# Swapping side chains on a minibinder for RecX

The target is the regulatory protein RecX from Gammaproteobacteria: MKSEKMCGRDIRLVAMNYLARREHSCLELSQKLSRRFPNDLRKIYAEVDRLTDEGLQSDTRMAEAFIRARSNRGQGPAKIRKELQAKGLSDRDISWGFEETKVDWFALAEQVARKKFGVLSEQDKDLQSRARVTRFLQQRGFSYDHIASFY

The starting binder is a 63-residue, three-helix design: NEEAEQARRLLRRMVENGALPEELREEMARVLAEAAGISDPEEAKDLLKEIIEEVREKQEEAQ

Modelled complex:
Amino acid sequence: MKSEKMCGRDIRLVAMNYLARREHSCLELSQKLSRRFPNDLRKIYAEVDRLTDEGLQSDTRMAEAFIRARSNRGQGPAKIRKELQAKGLSDRDISWGFEETKVDWFALAEQVARKKFGVLSEQDKDLQSRARVTRFLQQRGFSYDHIASFY
Amino acid sequence: NEEAEQARRLLRRMVENGALPEELREEMARVLAEAAGISDPEEAKDLLKEIIEEVREKQEEAQ
Repeated sequence: MKSEKMCGRDIRLVAMNYLARREHSCLELSQKLSRRFPNDLRKIYAEVDRLTDEGLQSDTRMAEAFIRARSNRGQGPAKIRKELQAKGLSDRDISWGFEETKVDWFALAEQVARKKFGVLSEQDKDLQSRARVTRFLQQRGFSYDHIASFY
Repeated sequence: NEEAEQARRLLRRMVENGALPEELREEMARVLAEAAGISDPEEAKDLLKEIIEEVREKQEEAQ
């Protein structure tokens, strides 16, 4: 039977393996650890708090990394915000992440549209084409303001 | 390559904050090797040693 100290070490090592691959939110890390160690929730919460205090886990770094990764894949800020909220981040930390990454969402929306539909001036000649572009970018999480800026 | 950079940042933070005791060094070298695609365990240990030295030099300069 494992001692309490050995179980805590196993939780920490698994957590560090997750964090070595990418940043994780506190909630995301706790959920992954709970699947691996379902009977040790109090120890998981204590260990995640310890990792946060040590600066090894950070919601703000996770937000930053997530926003950069998803914007590089052409996702817009509304979709990114919803996903970060689902990962347990506060609105303050999410907003800070957007401010820190400084993504130009107007430029990104145009770049994504051009990649999908080609030269936008040809795509913008009739209302049906503009509606198709708009629906696509809204599903990617861009606001109408971002989309309207390049018509 | 992004996993290798993340593993290096994690290890640097661990060393900076005193969160890498001797008993964890072998396992963290393995984690770094896996993330960086390093198959030679001696190369992974050398990389970890470089990170430790880099942090110690930086901390000594700040004092």

The site is a largely helical patch of RecX, where Leu13, Met16, Leu19, Ala20 and Leu56 form a nonpolar surface bordered by arginines and glutamates. The binder's first helix lays Leu10 and Met14 on this surface, with polar contacts on either side, and its second helix adds Glu27, Met28 and Val31.

Every structure and every verdict on binding here comes from computation, not experiment. Each round makes swaps in the parent, the best design so far, and is compared with it.

## Round 1: Ala19→Met/Glu23→Asp

Predicted affinity is much lower, and the variant cannot be placed reliably on RecX. In the parent, the binder's loop residue Ala19 only grazes target Arg12, Glu54 and Leu56, and its Glu23 has no lasting partner. Such sparse contacts do not explain the drop.

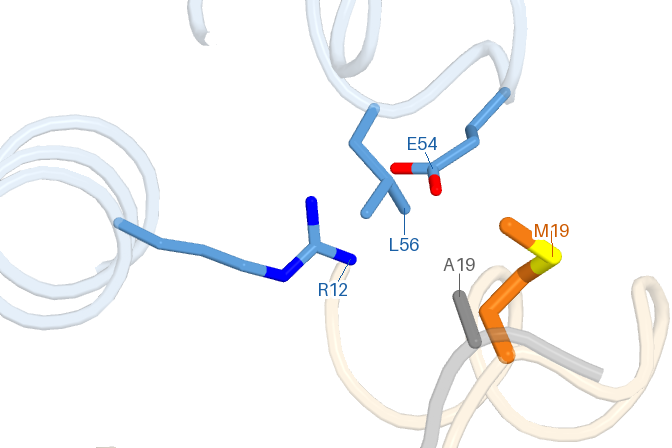
Ala19→Met beside RecX Arg12, Glu54 and Leu56, with the old side chain gray, the new one orange and target residues blue. Dashes in these pictures mark polar contacts in a single prediction; the text follows the consensus of the predictions, so the two can differ.

## Round 2: Gln6→Ser/Ala19→Lys/Ala33→Glu/Ala62→Glu

These swaps leave predicted affinity far lower, with no dependable binding mode. Binder Gln6 hydrogen-bonds to the backbone of target Leu19 and rests against Ala20, Arg21 and Arg22. Serine may be too short to do this, and the new lysine could be repelled by target Arg12. Neither Ala33 nor Ala62 touches RecX steadily.

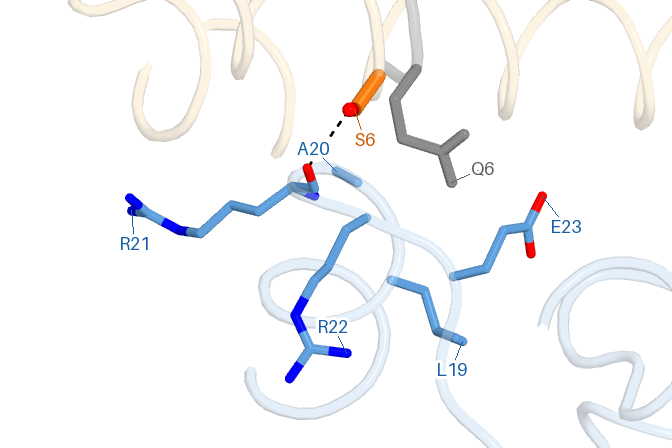
Gln6→Ser beside RecX Leu19, Ala20, Arg21 and Arg22.

## Round 3: Glu3→Asp/Ala7→Gly/Leu10→Ile/Glu34→Pro

The variant has much lower predicted affinity and no trustworthy placement. In the parent, Glu3 forms a salt bridge with target Arg21, Ala7 makes a backbone hydrogen bond with target Ala20, and Leu10 fits against Met16, Leu19, Ala20 and Leu56. Aspartate shortens the first side chain and isoleucine reshapes the last, while glycine and proline both tend to destabilize helices. Any of these could contribute.

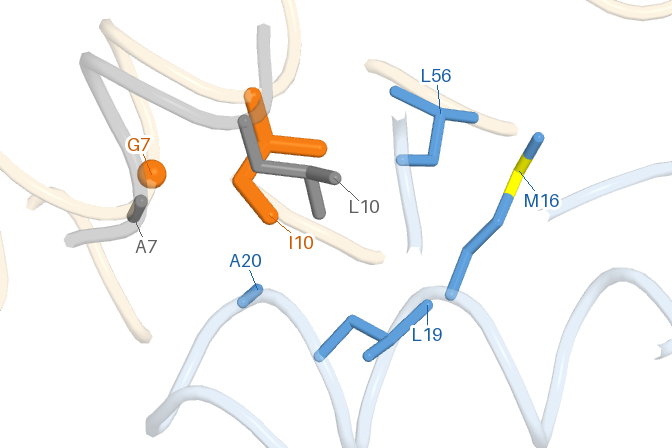
Leu10→Ile and Ala7→Gly near RecX Met16, Leu19, Ala20 and Leu56.

## Round 4: Glu3→Trp/Asn17→Arg/Ala19→Asp/Glu23→Tyr

Predicted affinity is far lower, and the model settles on no convincing complex. Tryptophan cannot replace Glu3's charge pairing with target Arg21. Arginine is much longer than binder Asn17, which hydrogen-bonds to the backbone of target Glu54. The other two swaps prevent assigning blame.

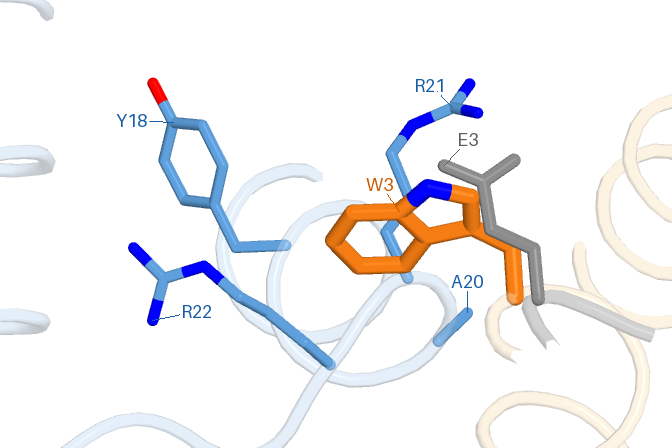
Glu3→Trp, overlaid on the parent's pose, near RecX Ala20, Arg21 and Arg22.

## Round 5: Leu24→Glu/Lys45→Phe

Predicted affinity is much higher, and this variant becomes the parent. Leu24 brushed target Arg9, and Glu24 brushes both Arg9 and Arg12, where a negative charge is plausibly welcome. Position 45 has no steady target contact before or after. Binder Ala19 gains a backbone hydrogen bond to target Arg12 and packing against Glu54, so the benefit may be partly indirect.

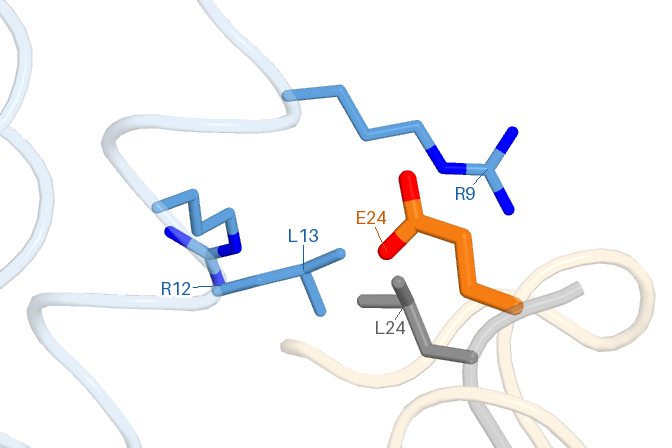
Leu24→Glu near RecX Arg9, Arg12 and Leu13.

## Round 6: Ala7→Tyr/Leu32→Ile

Predicted affinity is essentially unchanged, so the parent stays. Tyr7 only skims target Ala20, without the backbone hydrogen bond Ala7 made, and binder Glu3 loses its salt bridge to Arg21. Ile32 comes lightly against target Met16 and Ala20, and binder Val31 picks up Leu13. The gains and losses may cancel.

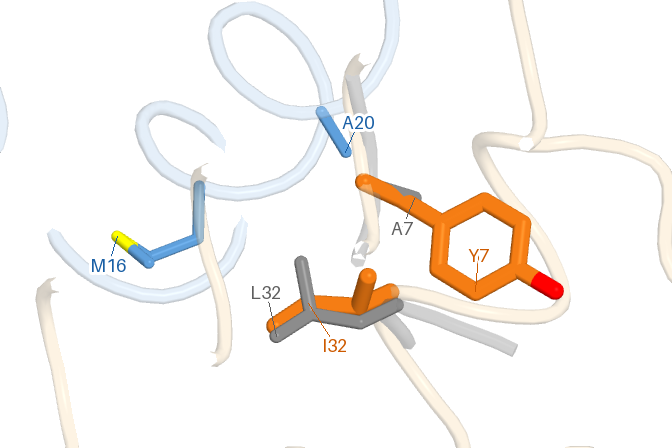
Ala7→Tyr and Leu32→Ile near RecX Met16 and Ala20.

## Round 7: Glu3→Asp/Leu10→Glu/Ala19→Val/Ala35→Ile

This set gives far lower predicted affinity and no reliable complex. Replacing Leu10 with glutamate would put a charge against the target's nonpolar center, which is usually costly. The other swaps also alter contacting residues, including two small alanines that sit against target Glu54 and Ala20.

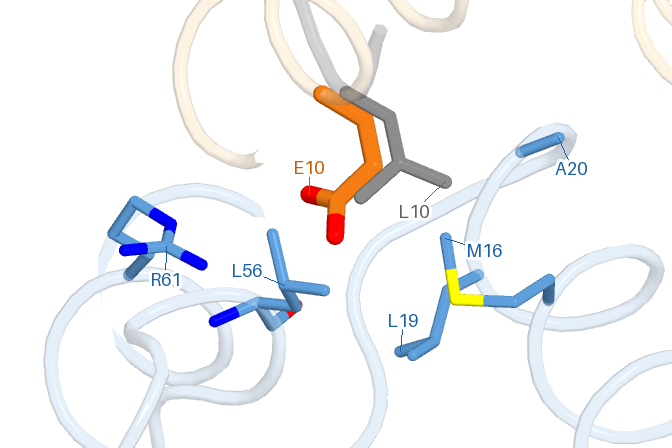
Leu10→Glu, overlaid on the parent's pose, beside RecX Met16, Leu19, Ala20 and Leu56.

## Round 8: Met14→Leu/Asn17→Arg

Predicted affinity is much lower, with the binder's position left uncertain. Binder Met14 lies against target Met16 and Leu56, and branched leucine may fit less well than flexible methionine. Arg17 may be too large to reproduce asparagine's bond to the target Glu54 backbone. The two effects cannot be separated.

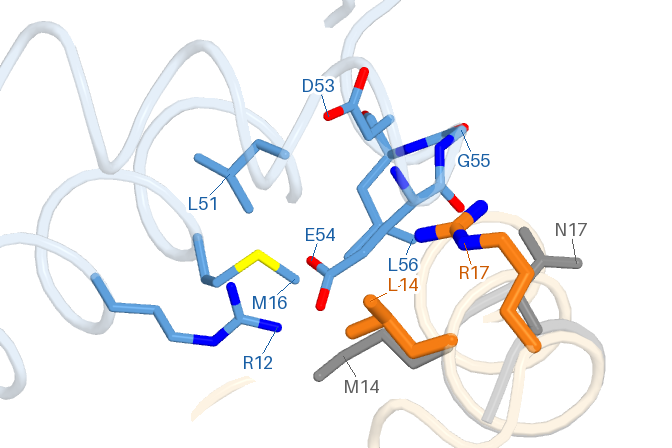
Asn17→Arg and Met14→Leu, overlaid on the parent's pose, near RecX Met16, Glu54 and Leu56.

## Round 9: Leu10→Met/Glu27→Tyr

The pair has far lower predicted affinity. Met10 keeps all of leucine's target neighbors. Tyr27 gives up the salt bridge to target Arg9, but hydrogen-bonds to the Leu13 backbone and packs against Leu13 and Met16. Lost charge pairing or a subtler misfit of methionine could be responsible.

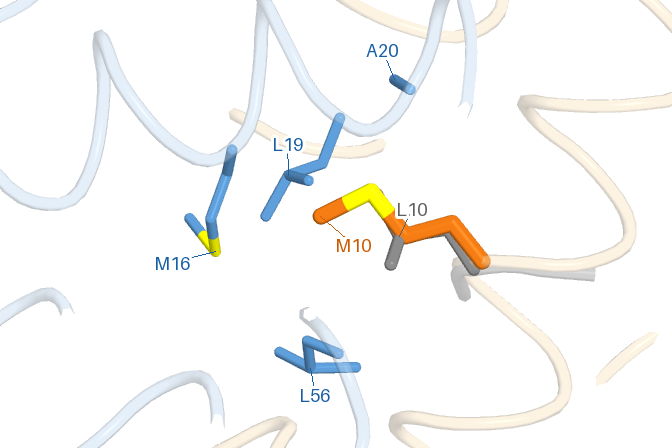
Leu10→Met against RecX Met16, Leu19, Ala20 and Leu56.

## Round 10: Gln6→Ala/Asn17→Ser/Lys58→Glu/Glu60→Asp

Much lower predicted affinity follows. Ala6 and Ser17 make only glancing contact, losing the hydrogen bonds to the backbones of target Leu19 and Glu54. Binder Glu3's salt bridge also goes, though Val31 gains target Met16. Positions 58 and 60 stay clear of RecX, making the shortened first-helix side chains the likelier cause.

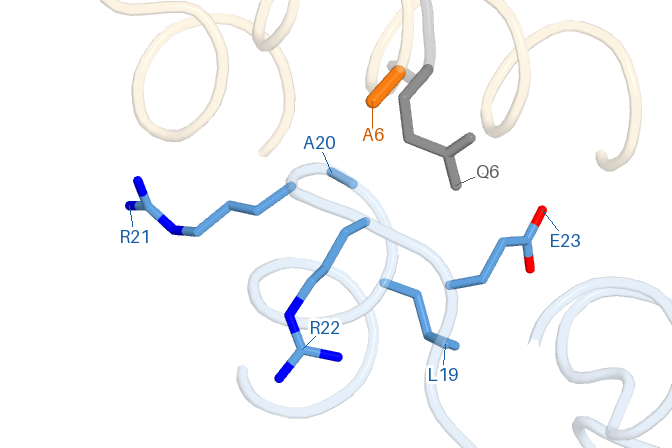
Gln6→Ala beside RecX Leu19, Ala20, Arg21 and Arg22.

## Round 11: Val31→Leu/Leu47→Arg

Predicted affinity is higher, and both swaps are carried forward. Val31 scarcely reached target Asn17, whereas the longer Leu31 nestles against Met16, Asn17 and Ala20. Fuller nonpolar packing is a reasonable explanation, although Arg47, which has no steady target contact, could act through the fold.

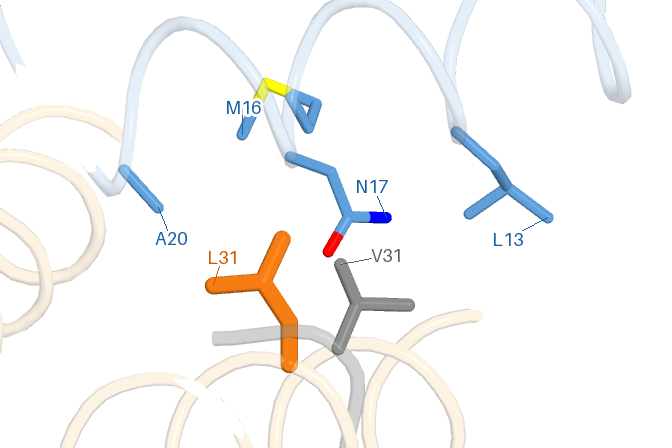
Val31→Leu beside RecX Met16, Asn17 and Ala20.

## Round 12: Glu23→Ala/Glu27→Lys

Predicted affinity ends up far lower, and no credible complex emerges. Binder Glu27 pairs with target Arg9, and binder Glu23 lies just within reach of it. Removing both acids and adding a lysine probably turns attraction into repulsion.

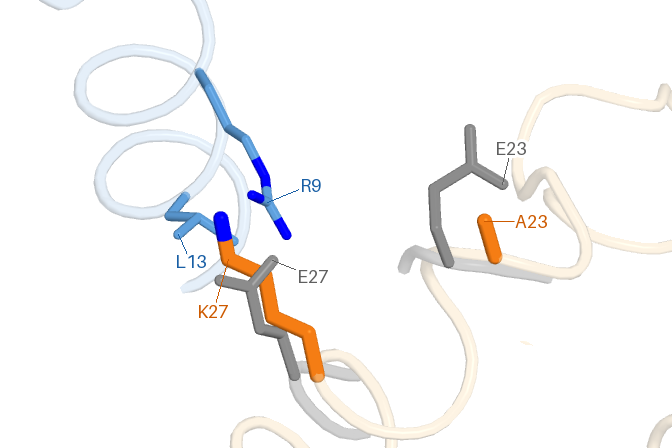
Glu27→Lys and Glu23→Ala, overlaid on the parent's pose, near RecX Arg9 and Leu13.

## Round 13: Leu10→Pro/Leu31→Gln

Here predicted affinity is much lower, and the binder finds no reliable seat. Both leucines cover target Met16 and Ala20 in the parent. Proline probably distorts the first helix, while glutamine brings a polar group to a largely nonpolar contact.

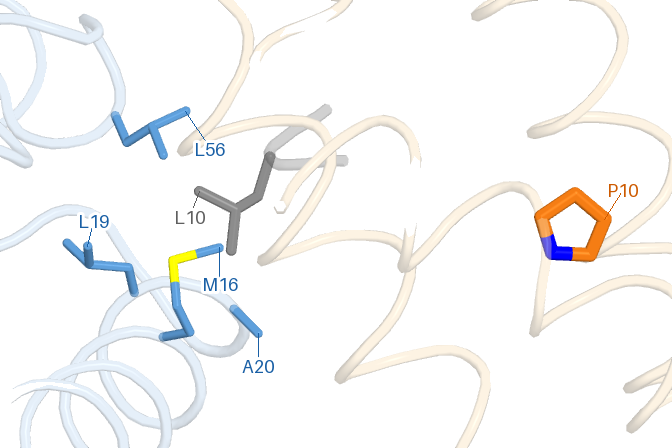
Leu10→Pro, overlaid on the parent's pose, beside RecX Met16, Leu19, Ala20 and Leu56.

## Round 14: Arg8→Ala/Ala33→Gly/Arg56→Val/Ala62→Arg

With these swaps predicted affinity is higher, and all four enter the parent. The binder shifts, bringing its third helix onto RecX. Arg56 had no steady contact, but Val56 packs against target Arg12, Leu13 and Met16. A compact, uncharged side chain plausibly suits this spot better than arginine, though the three swaps away from the interface may help too.

Binder Phe45 now meets target Ala20 and Arg21, and binder Lys49 comes close to the like charge of Arg21. In exchange, Glu27 loses its salt bridge to target Arg9, Leu31 leaves Met16, and Ala19 stops packing against Glu54.

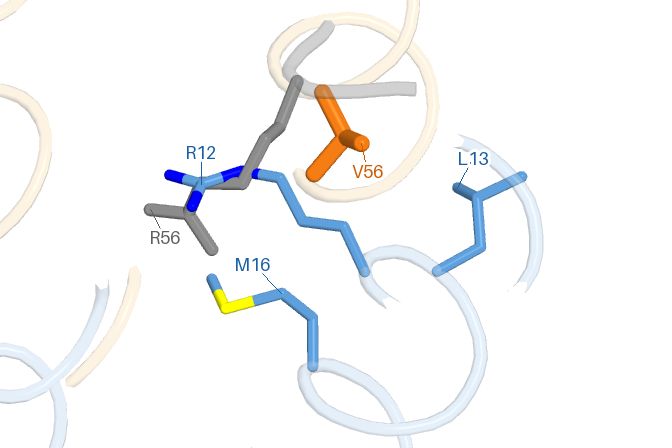
Arg56→Val, with the old binder overlaid on the new pose, beside RecX Arg12, Leu13 and Met16.

## Round 15: Arg13→Met/Asn17→Asp/Phe45→His/Glu60→Asp

Predicted affinity is far lower. Met13 packs against target Leu56 and Arg61 but cannot keep Arg13's salt bridge to target Glu23. Asp17 loses the bond to the Glu54 backbone, and His45 only grazes Ala20 and Arg21. Asp60 still touches target Arg9, yet lacks the longer Glu60's salt bridges to Arg12 and Arg50. The cost may be spread across all four.

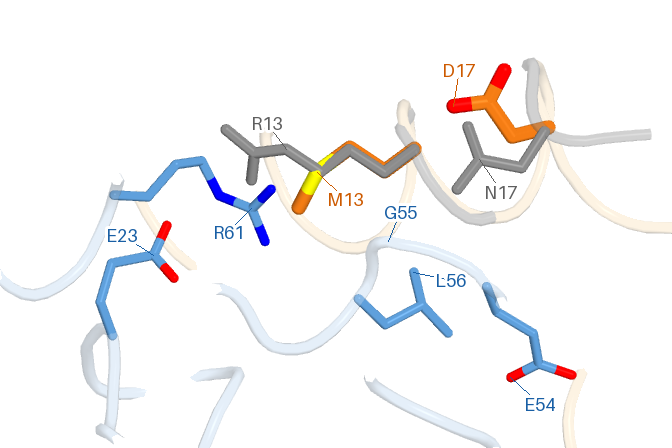
Arg13→Met and Asn17→Asp near RecX Glu23, Glu54, Leu56 and Arg61.

## Round 16: Leu10→Met/Lys49→His

The result is much lower predicted affinity. Met10 retains leucine's neighbors, while His49 removes the charge beside target Arg21 and hydrogen-bonds to target Asn17. Despite some added packing elsewhere, binder Glu53 loses its own bond to that asparagine, Val56 loses target Met16, and Glu60 loses its salt bridge to Arg12. A local gain seems to come at the expense of the rest of the third helix, though methionine may share the blame.

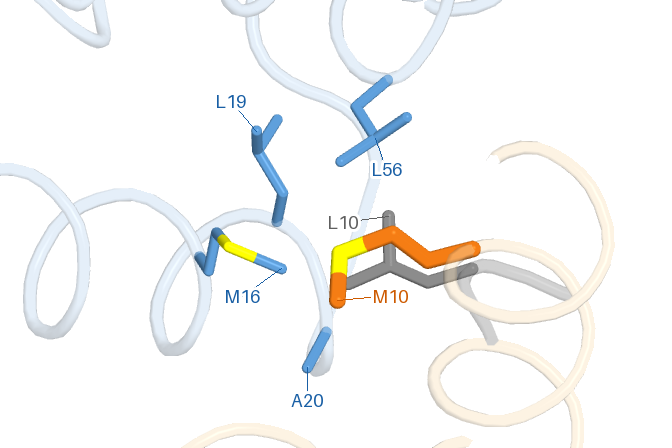
Leu10→Met among RecX Met16, Leu19, Ala20 and Leu56.

## Round 17: Gln6→Gly/Glu53→Asp

Shortening these residues leaves predicted affinity far lower. Gly6 merely brushes target Ala20, without glutamine's bond to the Leu19 backbone. Asp53 still packs against target Leu13 but no longer bonds to target Asn17. Binder Phe45 also loses Ala20, and Glu60 its bridge to Arg12. Side-chain reach appears to matter.

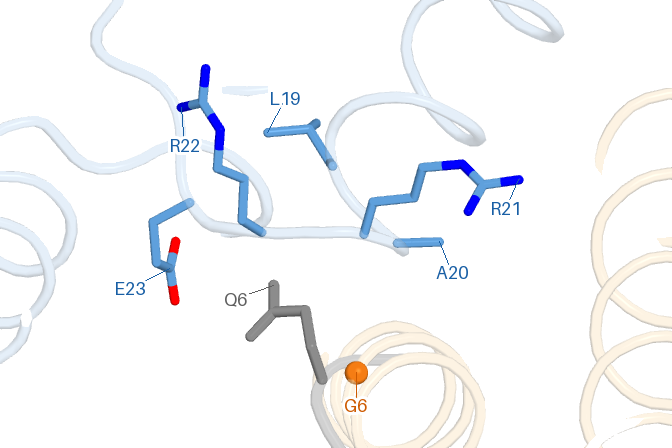
Gln6→Gly near RecX Leu19, Ala20, Arg21 and Arg22.

## Round 18: Arg13→Gln/Glu60→Gly

Predicted affinity is lower. Gln13 rests on target Leu56 and avoids the like charge of Arg61, but forfeits the salt bridge to target Glu23. Gly60 only grazes target Lys5, with no bridges to Arg12 or Arg50. The lost charge pairs probably outweigh any relief from repulsion.

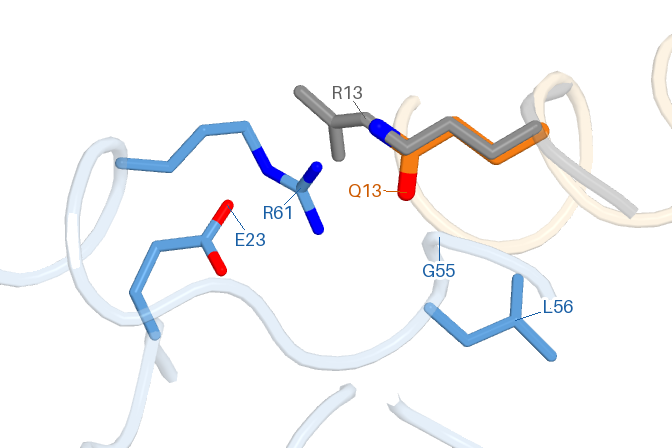
Arg13→Gln near RecX Glu23, Leu56 and Arg61.

## Round 19: Leu10→Asn/Arg13→Lys/Met14→Leu/Glu53→Pro

Predicted affinity is much lower, and no dependable arrangement is found. Asn10 would bring a polar group to the nonpolar center, and Pro53 would strain the third helix and remove its bond to target Asn17. Lys13 and Leu14 are milder changes, but their effects cannot be read separately.

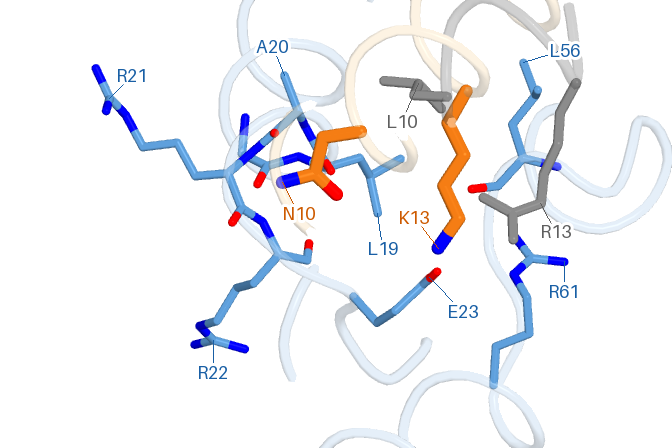
Leu10→Asn and Arg13→Lys, overlaid on the parent's pose, near RecX Leu19, Ala20, Glu23, Leu56 and Arg61.

## The resulting design

The best design is the round 14 variant, which also carries the swaps from rounds 5 and 11. Its interface is modelled with confidence, and its predicted affinity is much higher than at the start.

Its sequence is: NEEAEQAARLLRRMVENGALPEEEREEMARLLGEAAGISDPEEAFDRLKEIIEEVVEKQEERQ

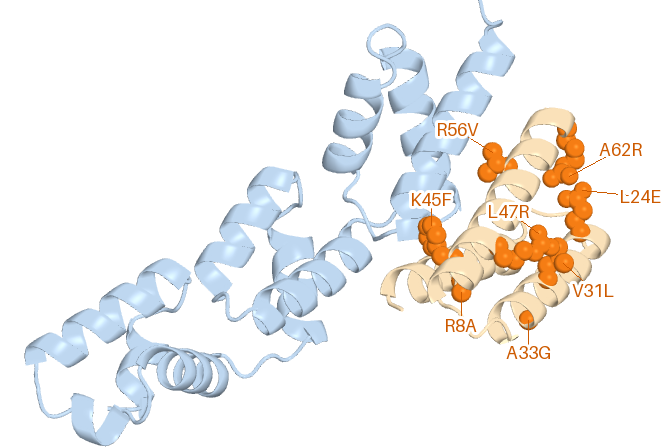
The final complex, with RecX pale blue, the binder pale orange and side chains that differ from the start as orange spheres.

## What RecX wants from a binder

The predictions favor a nonpolar center supplied by two helices. On the first, Leu10 and Met14 cover target Met16 and Leu56, with Leu10 also reaching Leu19 and Ala20. On the third, Phe45 meets target Ala20 and Arg21, Ile52 meets Met16, and Val56 sits against Arg12, Leu13 and Met16.

Around this center, they favor polar side chains of the right length. Binder Gln6 and Asn17 bond to the target backbone, Glu53 to target Asn17, and Gln59 to target Arg12. Charges work in pairs: binder Glu3 with target Arg21, binder Arg13 with target Glu23, and binder Glu60 with target Arg12 and Arg50.

The predictions disfavor shortening those polar contacts, placing proline within helices, putting positive charge opposite target Arg9, and replacing Leu10, even with another nonpolar residue. Because every round combines swaps, these preferences are inferences from patterns, with no single swap tested alone.